# Fitting a minibinder to a transglycosylase SLT domain

A tyrosine, set in a helix with a phenylalanine next door, is the landmark of this site. It belongs to a transglycosylase SLT domain-containing protein from Crenothrix polyspora, our target for a 71-residue minibinder. Every structure and binding effect here is predicted by computer, and none is measured in a laboratory.

Target sequence: MNRLSIVKTLLLAIIVGHTAPLYAFVPSGYQWVARQSQVPEHYFYGIALNESGKRLANKDYRPWPWTLNVEGKAYFYPTRKACHRALTGFLGQGKTIIDIGLMQVNWHYHHDKLGNPWQALDPYFNLHVGARILRHEYDKTHDWFQAVGRYHSPGQLSGQKQRATNYANNVFKRLARLRQRS

Starting binder: MTAEEKYEELLEELGVPRPTMRAKNSSSSPDSDSDDELVLVYSRPVSEEAQERIDAALLAFLDDPDDRPAR

Predicted complex (target, then binder):
């Protein structure tokens, strides 16, 4: 009786275990924002990692909110205040091609969505802006691979399309590695 | 207590509801022409000190390693 009951219980557990979610590596907060903007959480988190990923002292690799990319050069700051001071300094120098925050939202192209430098750095706001940009690209293409690539390079020129494809390939490779390890 | 619960408890302590994302030009039906300005709206002003506490708690929630992948 006991041995037969234990075996049946283990078989049920094994069968149920085969239906576990495939994307458990996505942190809870990214799941929450992705759900509200109707984007796949793993593509959303994969973009954030590609855009603002930083190796931390504890060896974690995670998106970093106090991140600027100014004309192709990456800058990481320890605090929002420090990042904001740098951002306003660069803008005061007339530099407007700046990617900001967790999702690296470009100031030049998305200024009207970002409002002001302090707001653009808010982690909650920046994530939602990025998620809506990604959703908008999906609504145009109805293809998540294209939407991910167009998040980075939305243009129609052949070079811009190649950069979009390369970017999407990089994100998908990262997701494949994370999924294997989880 | 989870990082999300700590974040929410801090907002309650400060009397600040979770920020609302508001479309600048909402319409009676959602459509592809809705090129809305995304506005972060707080129900109350916050001090710089309170904002720093909120940012730290929010980042802890966002980065909660519930089932983080192996490095």
């Amino acid at each position: 009786m006991n041995r037969l009951s234990i075996v049946k219980t283990l078989l049920l557990a094994i069968i149920v275990g085969h239906t576990a979610p495939l994307y458990a590596f996505v942190p809870s907060g990214y799941q929450w924002v992705a759900r509200q903007s109707q984007v796949p959480e793993h593509y959303f988190y994969g973009i954030a990692l590609n855009e603002s990923g930083k190796r931390l002292a504890n060896k974690d690799y995670r998106p970093w909110p106090w991140t600027l990319n100014v004309e192709g050069k990456a800058y990481f700051y320890p605090t929002r205040k420090a990042c904001h001071r740098a951002l306003t300094g660069f803008l005061g120098q007339g530099k407007t091609i700046i990617d900001i925050g967790l999702m690296q939202v470009n100031w030049h192209y998305h200024h009207d969505k970002l409002g002001n430098p302090w707001q653009a750095l808010d982690p909650y706001f920046n994530l939602h802006v990025g998620a809506r940009i990604l959703r908008h690209e999906y609504d145009k293409t109805h293809d998540w691979f294209q939407a991910v690539g167009r998040y980075h390079s939305p243009g129609q020129l052949s070079g811009q399309k190649q950069r979009a494809t390369n970017y999407a390939n990089n994100v998908f490779k990262r997701l494949a590695r994370l999924r294997q390890r989880s | 207590m989870t990082a999300e619960e700590k974040y929410e408890e801090l907002l309650e302590e400060l009397g600040v509801p979770r920020p609302t994302m508001r479309a600048k030009n909402s319409s009676s039906s959602p459509d592809s022409d809705s090129d809305d300005e995304l506005v972060l709206v707080y129900s109350r002003p916050v001090s710089e000190e309170a904002q720093e506490r909120i940012d730290a708690a929010l980042l802890a929630f966002l980065d909660d390693p519930d089932d983080r992948p192996a490095r």

That tyrosine is the target's Y124. At the start, binder strand residues M21, L38 and L40 cover the patch formed by Y124, F125 and H128. The binder's second helix lies along target G29, W66 and P123 and makes salt bridges to R62, R80 and K81. Each mutant is built on, and compared with, the best binder so far, the working design.

## 1. D67G

Up, down or flat: how does D67G affect predicted binding? Roughly flat. Binder D67, in a loop, has no steady target contact, and glycine only grazes target S28 and Q31. There seems to be little to lose here, and the working design stays.

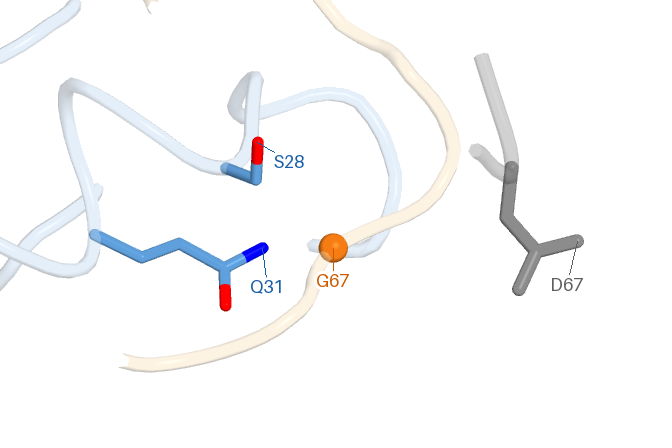
D67G near target S28 and Q31, with the old side chain gray, the new one orange and target residues blue. These views use one predicted model apiece and draw its polar contacts as dashes; the text goes by what most predictions agree on, which may be fewer bonds.

## 2. M21V+P30I

With M21V+P30I, does the binder still hold on as well as before? Yes, and far better, by prediction. Valine on the first strand packs against target Y124, F125 and H128, as methionine did, while loop position 30 makes no steady contact either way.

The pose shifts, however. Binder D35 gains a salt bridge to target K113, E37 meets G115, and L38 bonds backbone to backbone with K113, while Y42 loses its hydrogen bond to target D122. The shorter valine may let the strands settle differently, but neither replacement is tested alone. Both enter the working design.

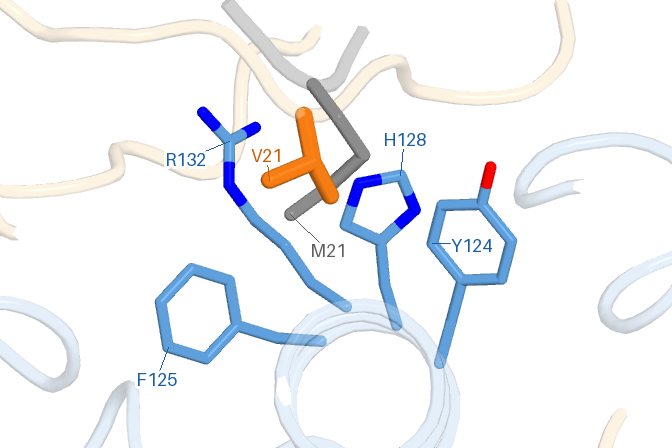
M21V with target Y124, F125, H128 and R132.

## 3. L62F

Imagine a binder that differs only by L62F: how would its affinity compare? It is predicted to be about the same. Leucine on the second helix touches target G29, Y30 and L127. Phenylalanine adds V33, P123, Y124 and a backbone hydrogen bond to target R62, but other contacts go, including binder F61 against target W32. Gains and losses may cancel, and leucine stays.

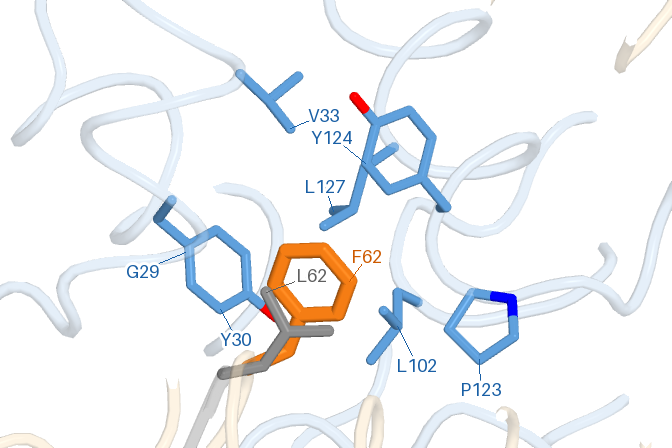
L62F among target G29, Y30, V33, P123, Y124 and L127.

## 4. D55F

Does D55F send predicted binding up, down or nowhere? Far down. Binder D55, on the second helix, forms a salt bridge with target R80, despite the like charge of target D122 nearby. With phenylalanine, no reliable pose emerges. A bulky, uncharged ring is presumably a poor partner for that arginine.

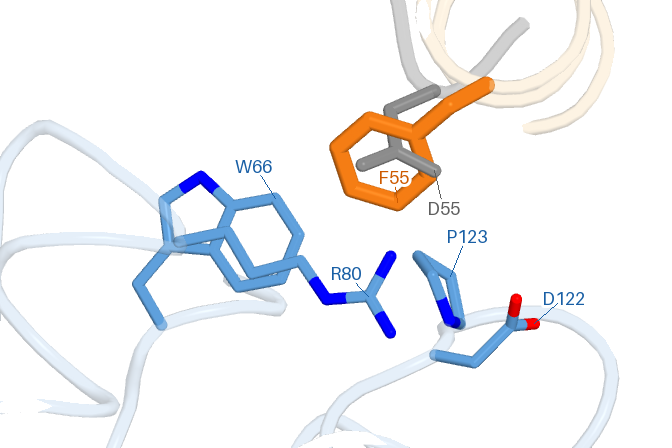
D55F with target W66, R80, D122 and P123.

## 5. L40F+E48A

Does the L40F+E48A mutant keep its grip? No, its modelled hold is far weaker. On the second strand, phenylalanine touches the same target residues as leucine, Q119, D122, Y124 and F125, but loses the backbone hydrogen bond to Q119. On the second helix, alanine gives up the salt bridge to target K81. The binder's links to K113 and G115 also vanish. Either the extra bulk or the missing charge could be responsible.

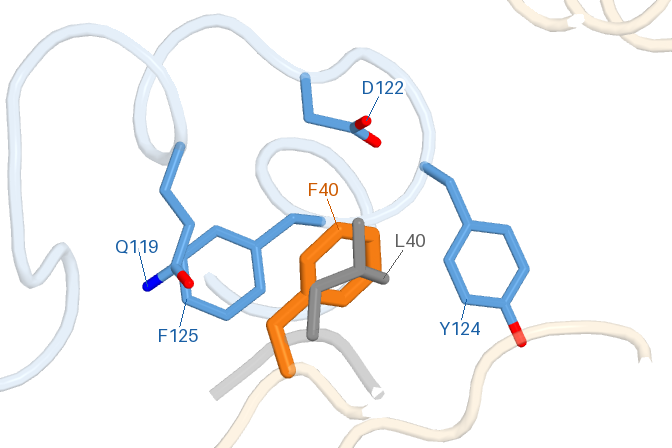
L40F against target Q119, D122, Y124 and F125.

## 6. Y7F+R68K

Suppose we make only Y7F+R68K: what becomes of affinity? It is predicted to be far lower. Binder Y7, on the first helix, brushes target W32, and loop residue R68 brushes A24, F25, V26 and S28. Neither replacement keeps a steady contact. Such light touches hardly explain the drop, although binder L38 also loses its backbone bonds to target K113 and Q119.

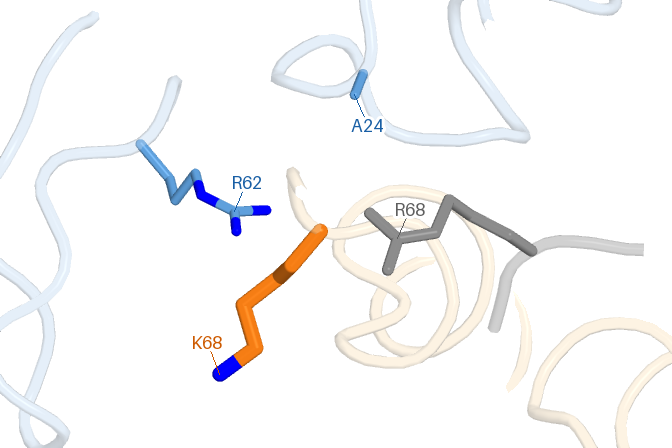
R68K near target A24 and R62, with the old binder laid onto the new pose.

## 7. L38N

Up, down or flat for L38N? Sharply down, in the prediction. Leucine on the second strand packs against target K113, F125 and R132, while its backbone bonds to K113 and Q119. Asparagine merely skims H128 and R132, the pose moves, and binder V21 leaves target F125. A hydrophobic side chain here probably holds the strand where its backbone can pair with the target.

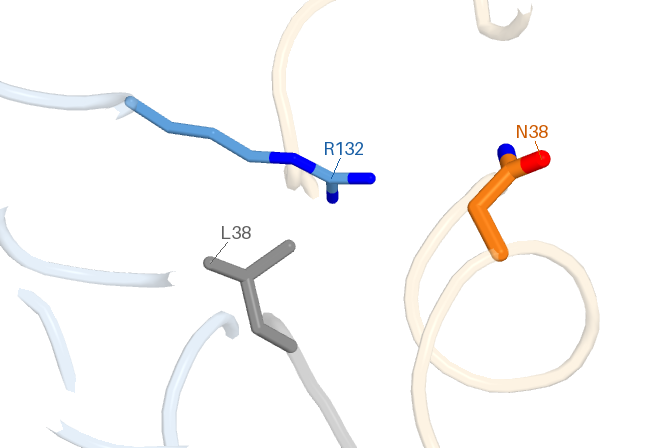
L38N near target R132, with the old binder laid onto the new pose.

## 8. D64M

Does the D64M mutant hold on as well as the working design? No, it is predicted to do far worse. Binder D64, in the loop after the second helix, only just reaches target P27, yet methionine leaves the complex without a dependable pose. The contacts do not explain this.

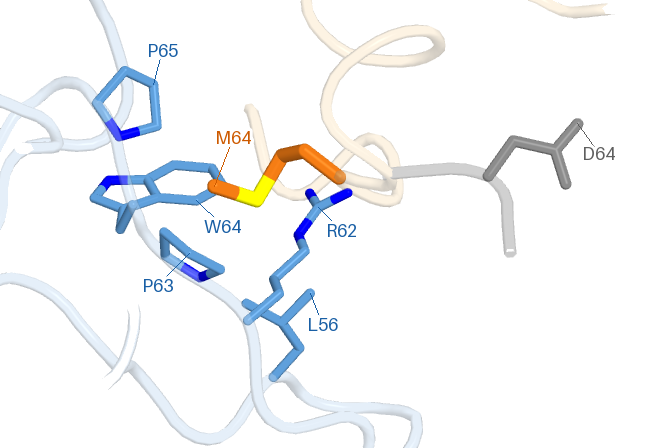
D64M with target L56, R62, P63, W64 and P65, the mutant laid onto the earlier pose.

## 9. V39T+D63N

Picture a version carrying V39T+D63N: where does its affinity stand? Lower, as computed. On the second strand, valine lightly touches target Q119 and F125, whereas threonine hydrogen-bonds to Q119. On the second helix, asparagine trades a salt bridge with target R62 for a backbone hydrogen bond. Binder D35 and E37 lose hold of target K113 and G115. This mutant alone cannot tell us which replacement is costly.

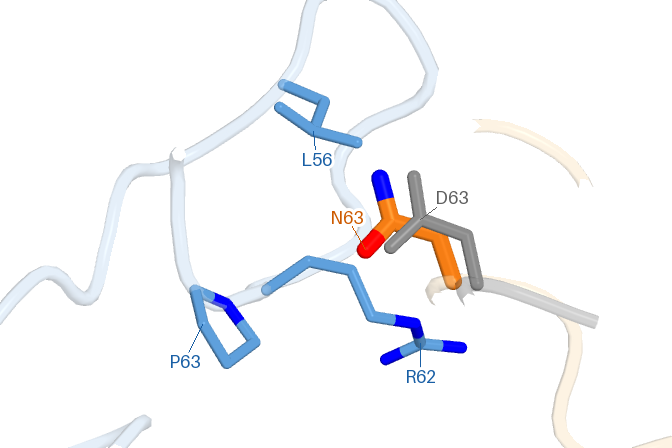
D63N, from V39T+D63N, with target L56, R62 and P63.

## 10. R18F+E37F

Which way does R18F+E37F move predicted binding? A long way down. Both positions lie in loops. Binder R18 rests on target W32, whereas phenylalanine only grazes Y124, and position 37 moves from target G115 to R132. The pose shifts, breaking the salt bridge and backbone bond to K113. One or both rings may favor a poorer placement.

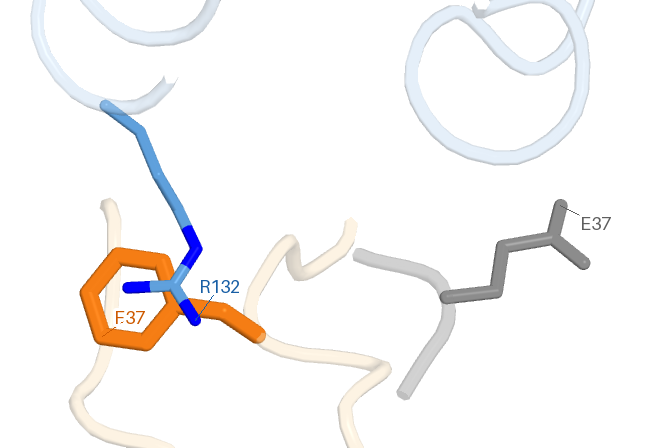
E37F near target R132, with the old binder laid onto the new pose.

## 11. D63N

With D63N alone, is the hold as good as before? Yes, and better, according to the model. Asparagine again packs against target R62, with a backbone hydrogen bond in place of the salt bridge, and binder L59 moves from target P123 to W64. The charge seems dispensable at this end of the helix. This also points to V39T as the burden in the earlier pair, despite its added hydrogen bond. D63N joins the working design.

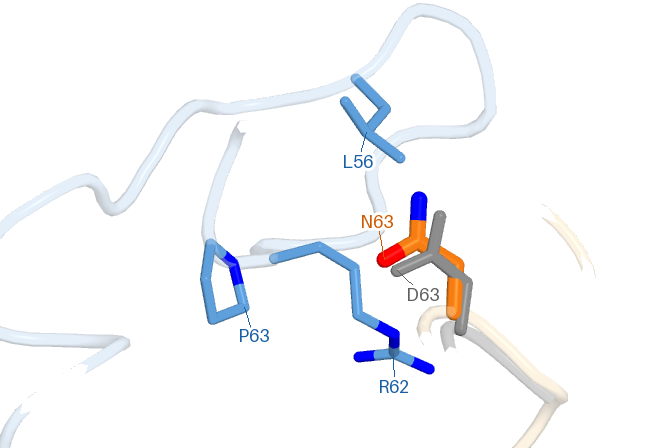
D63N with target L56, R62 and P63.

## 12. L59I+R68S

Imagine changing only L59I+R68S: how would affinity compare? It is predicted to be higher. Isoleucine on the second helix keeps leucine's packing against target P65 and W66 but drops W64. Serine in the tail gives up arginine's contact with target A24. These losses do not explain the gain, and we cannot credit either replacement separately. Both are carried forward.

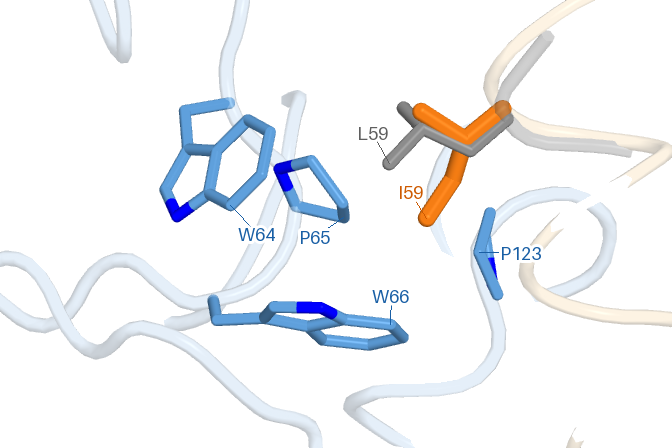
L59I with target W64, P65, W66 and P123.

## 13. R18Q+L38Q

Is predicted binding up, down or flat with R18Q+L38Q? Steeply down. At binder position 18, packing against target W32 fades to a light touch. At 38, glutamine keeps only target R132, losing F125 and the bonds to K113 and Q119. The echo of L38N suggests that a polar side chain suits this spot poorly, though R18Q may contribute.

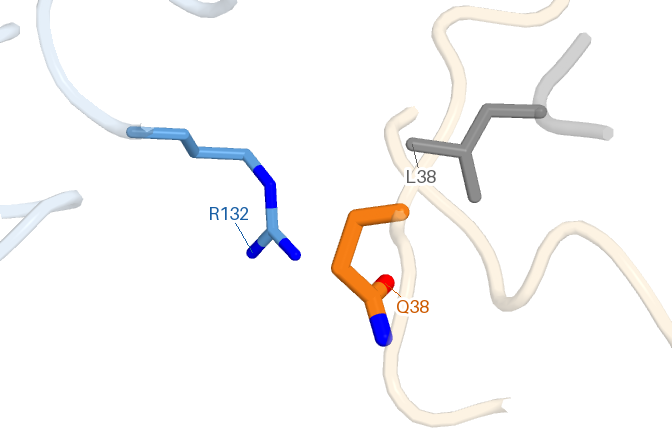
L38Q near target R132, with the old binder laid onto the new pose.

## 14. E4A+D55N

Does E4A+D55N hold the target as firmly as the working design? No, less firmly, by prediction. Alanine on the first helix loses a faint contact with target S28. Asparagine at 55 stays against target W66, adds P123 and removes the like charge beside D122, but its link to R80 becomes a neutral hydrogen bond. Together with D55F, this suggests the salt bridge matters, although E4A is not ruled out.

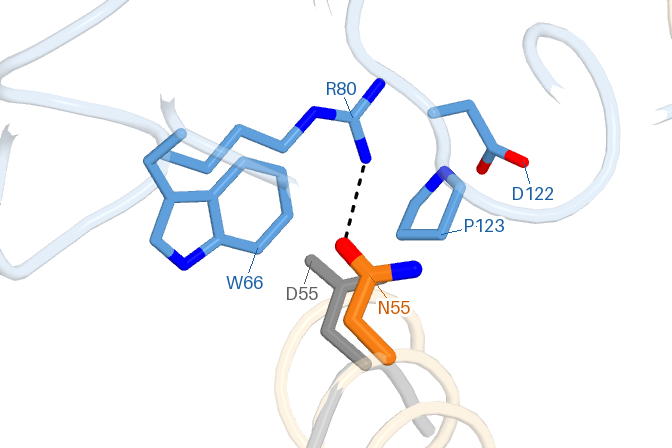
D55N with target W66, R80, D122 and P123.

## 15. V21Q

Consider a binder differing only by V21Q: how does its affinity compare? It is expected to be far lower. Valine lies against target Y124, F125 and H128, while glutamine makes no steady contact. The pose moves, and binder L38 loses its bonds to target K113 and Q119. Methionine and valine both reach these rings, so the position probably needs a nonpolar side chain.

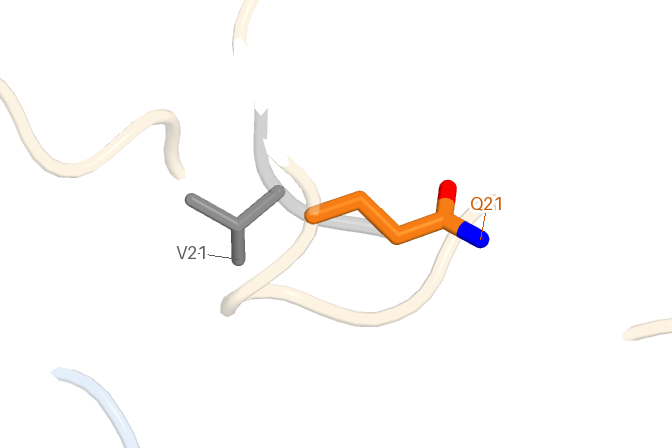
V21Q, with the old binder laid onto the new pose and no target residue close enough to draw.

## What this target wants

The best design combines M21V, P30I, L59I, D63N and R68S. It is predicted to bind far better than the start, with a confidently modelled interface.

Final binder: MTAEEKYEELLEELGVPRPTVRAKNSSSSIDSDSDDELVLVYSRPVSEEAQERIDAALIAFLNDPDDSPAR

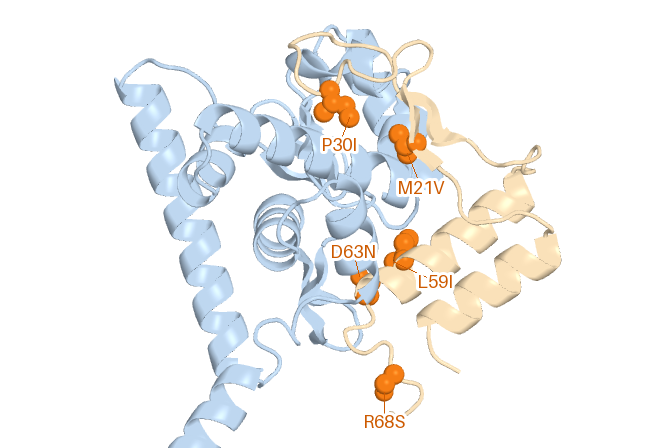
The final complex, with the target pale blue, the binder pale orange and side chains that differ from the start as orange spheres.

The predictions favor aliphatic side chains over the target's aromatic patch around Y124 and F125, supplied by binder V21, L38 and L40. They also favor a second strand placed so that its backbone bonds to target K113 and Q119, links that many of the weaker mutants lose.

Along the second helix, the favored design lays hydrophobic L58, I59, F61 and L62 across the surface around target G29, W66 and P123. Acids face the target's basic residues, D55 toward R80 and E48 and E52 toward K81, yet neutral N63 is preferred opposite target R62.

The predictions argue against polar amides at binder positions 21 and 38, a ring at 55, methionine at 64 and probably threonine at 39. An added contact counts for little in these models if the strands lose their seat on the target.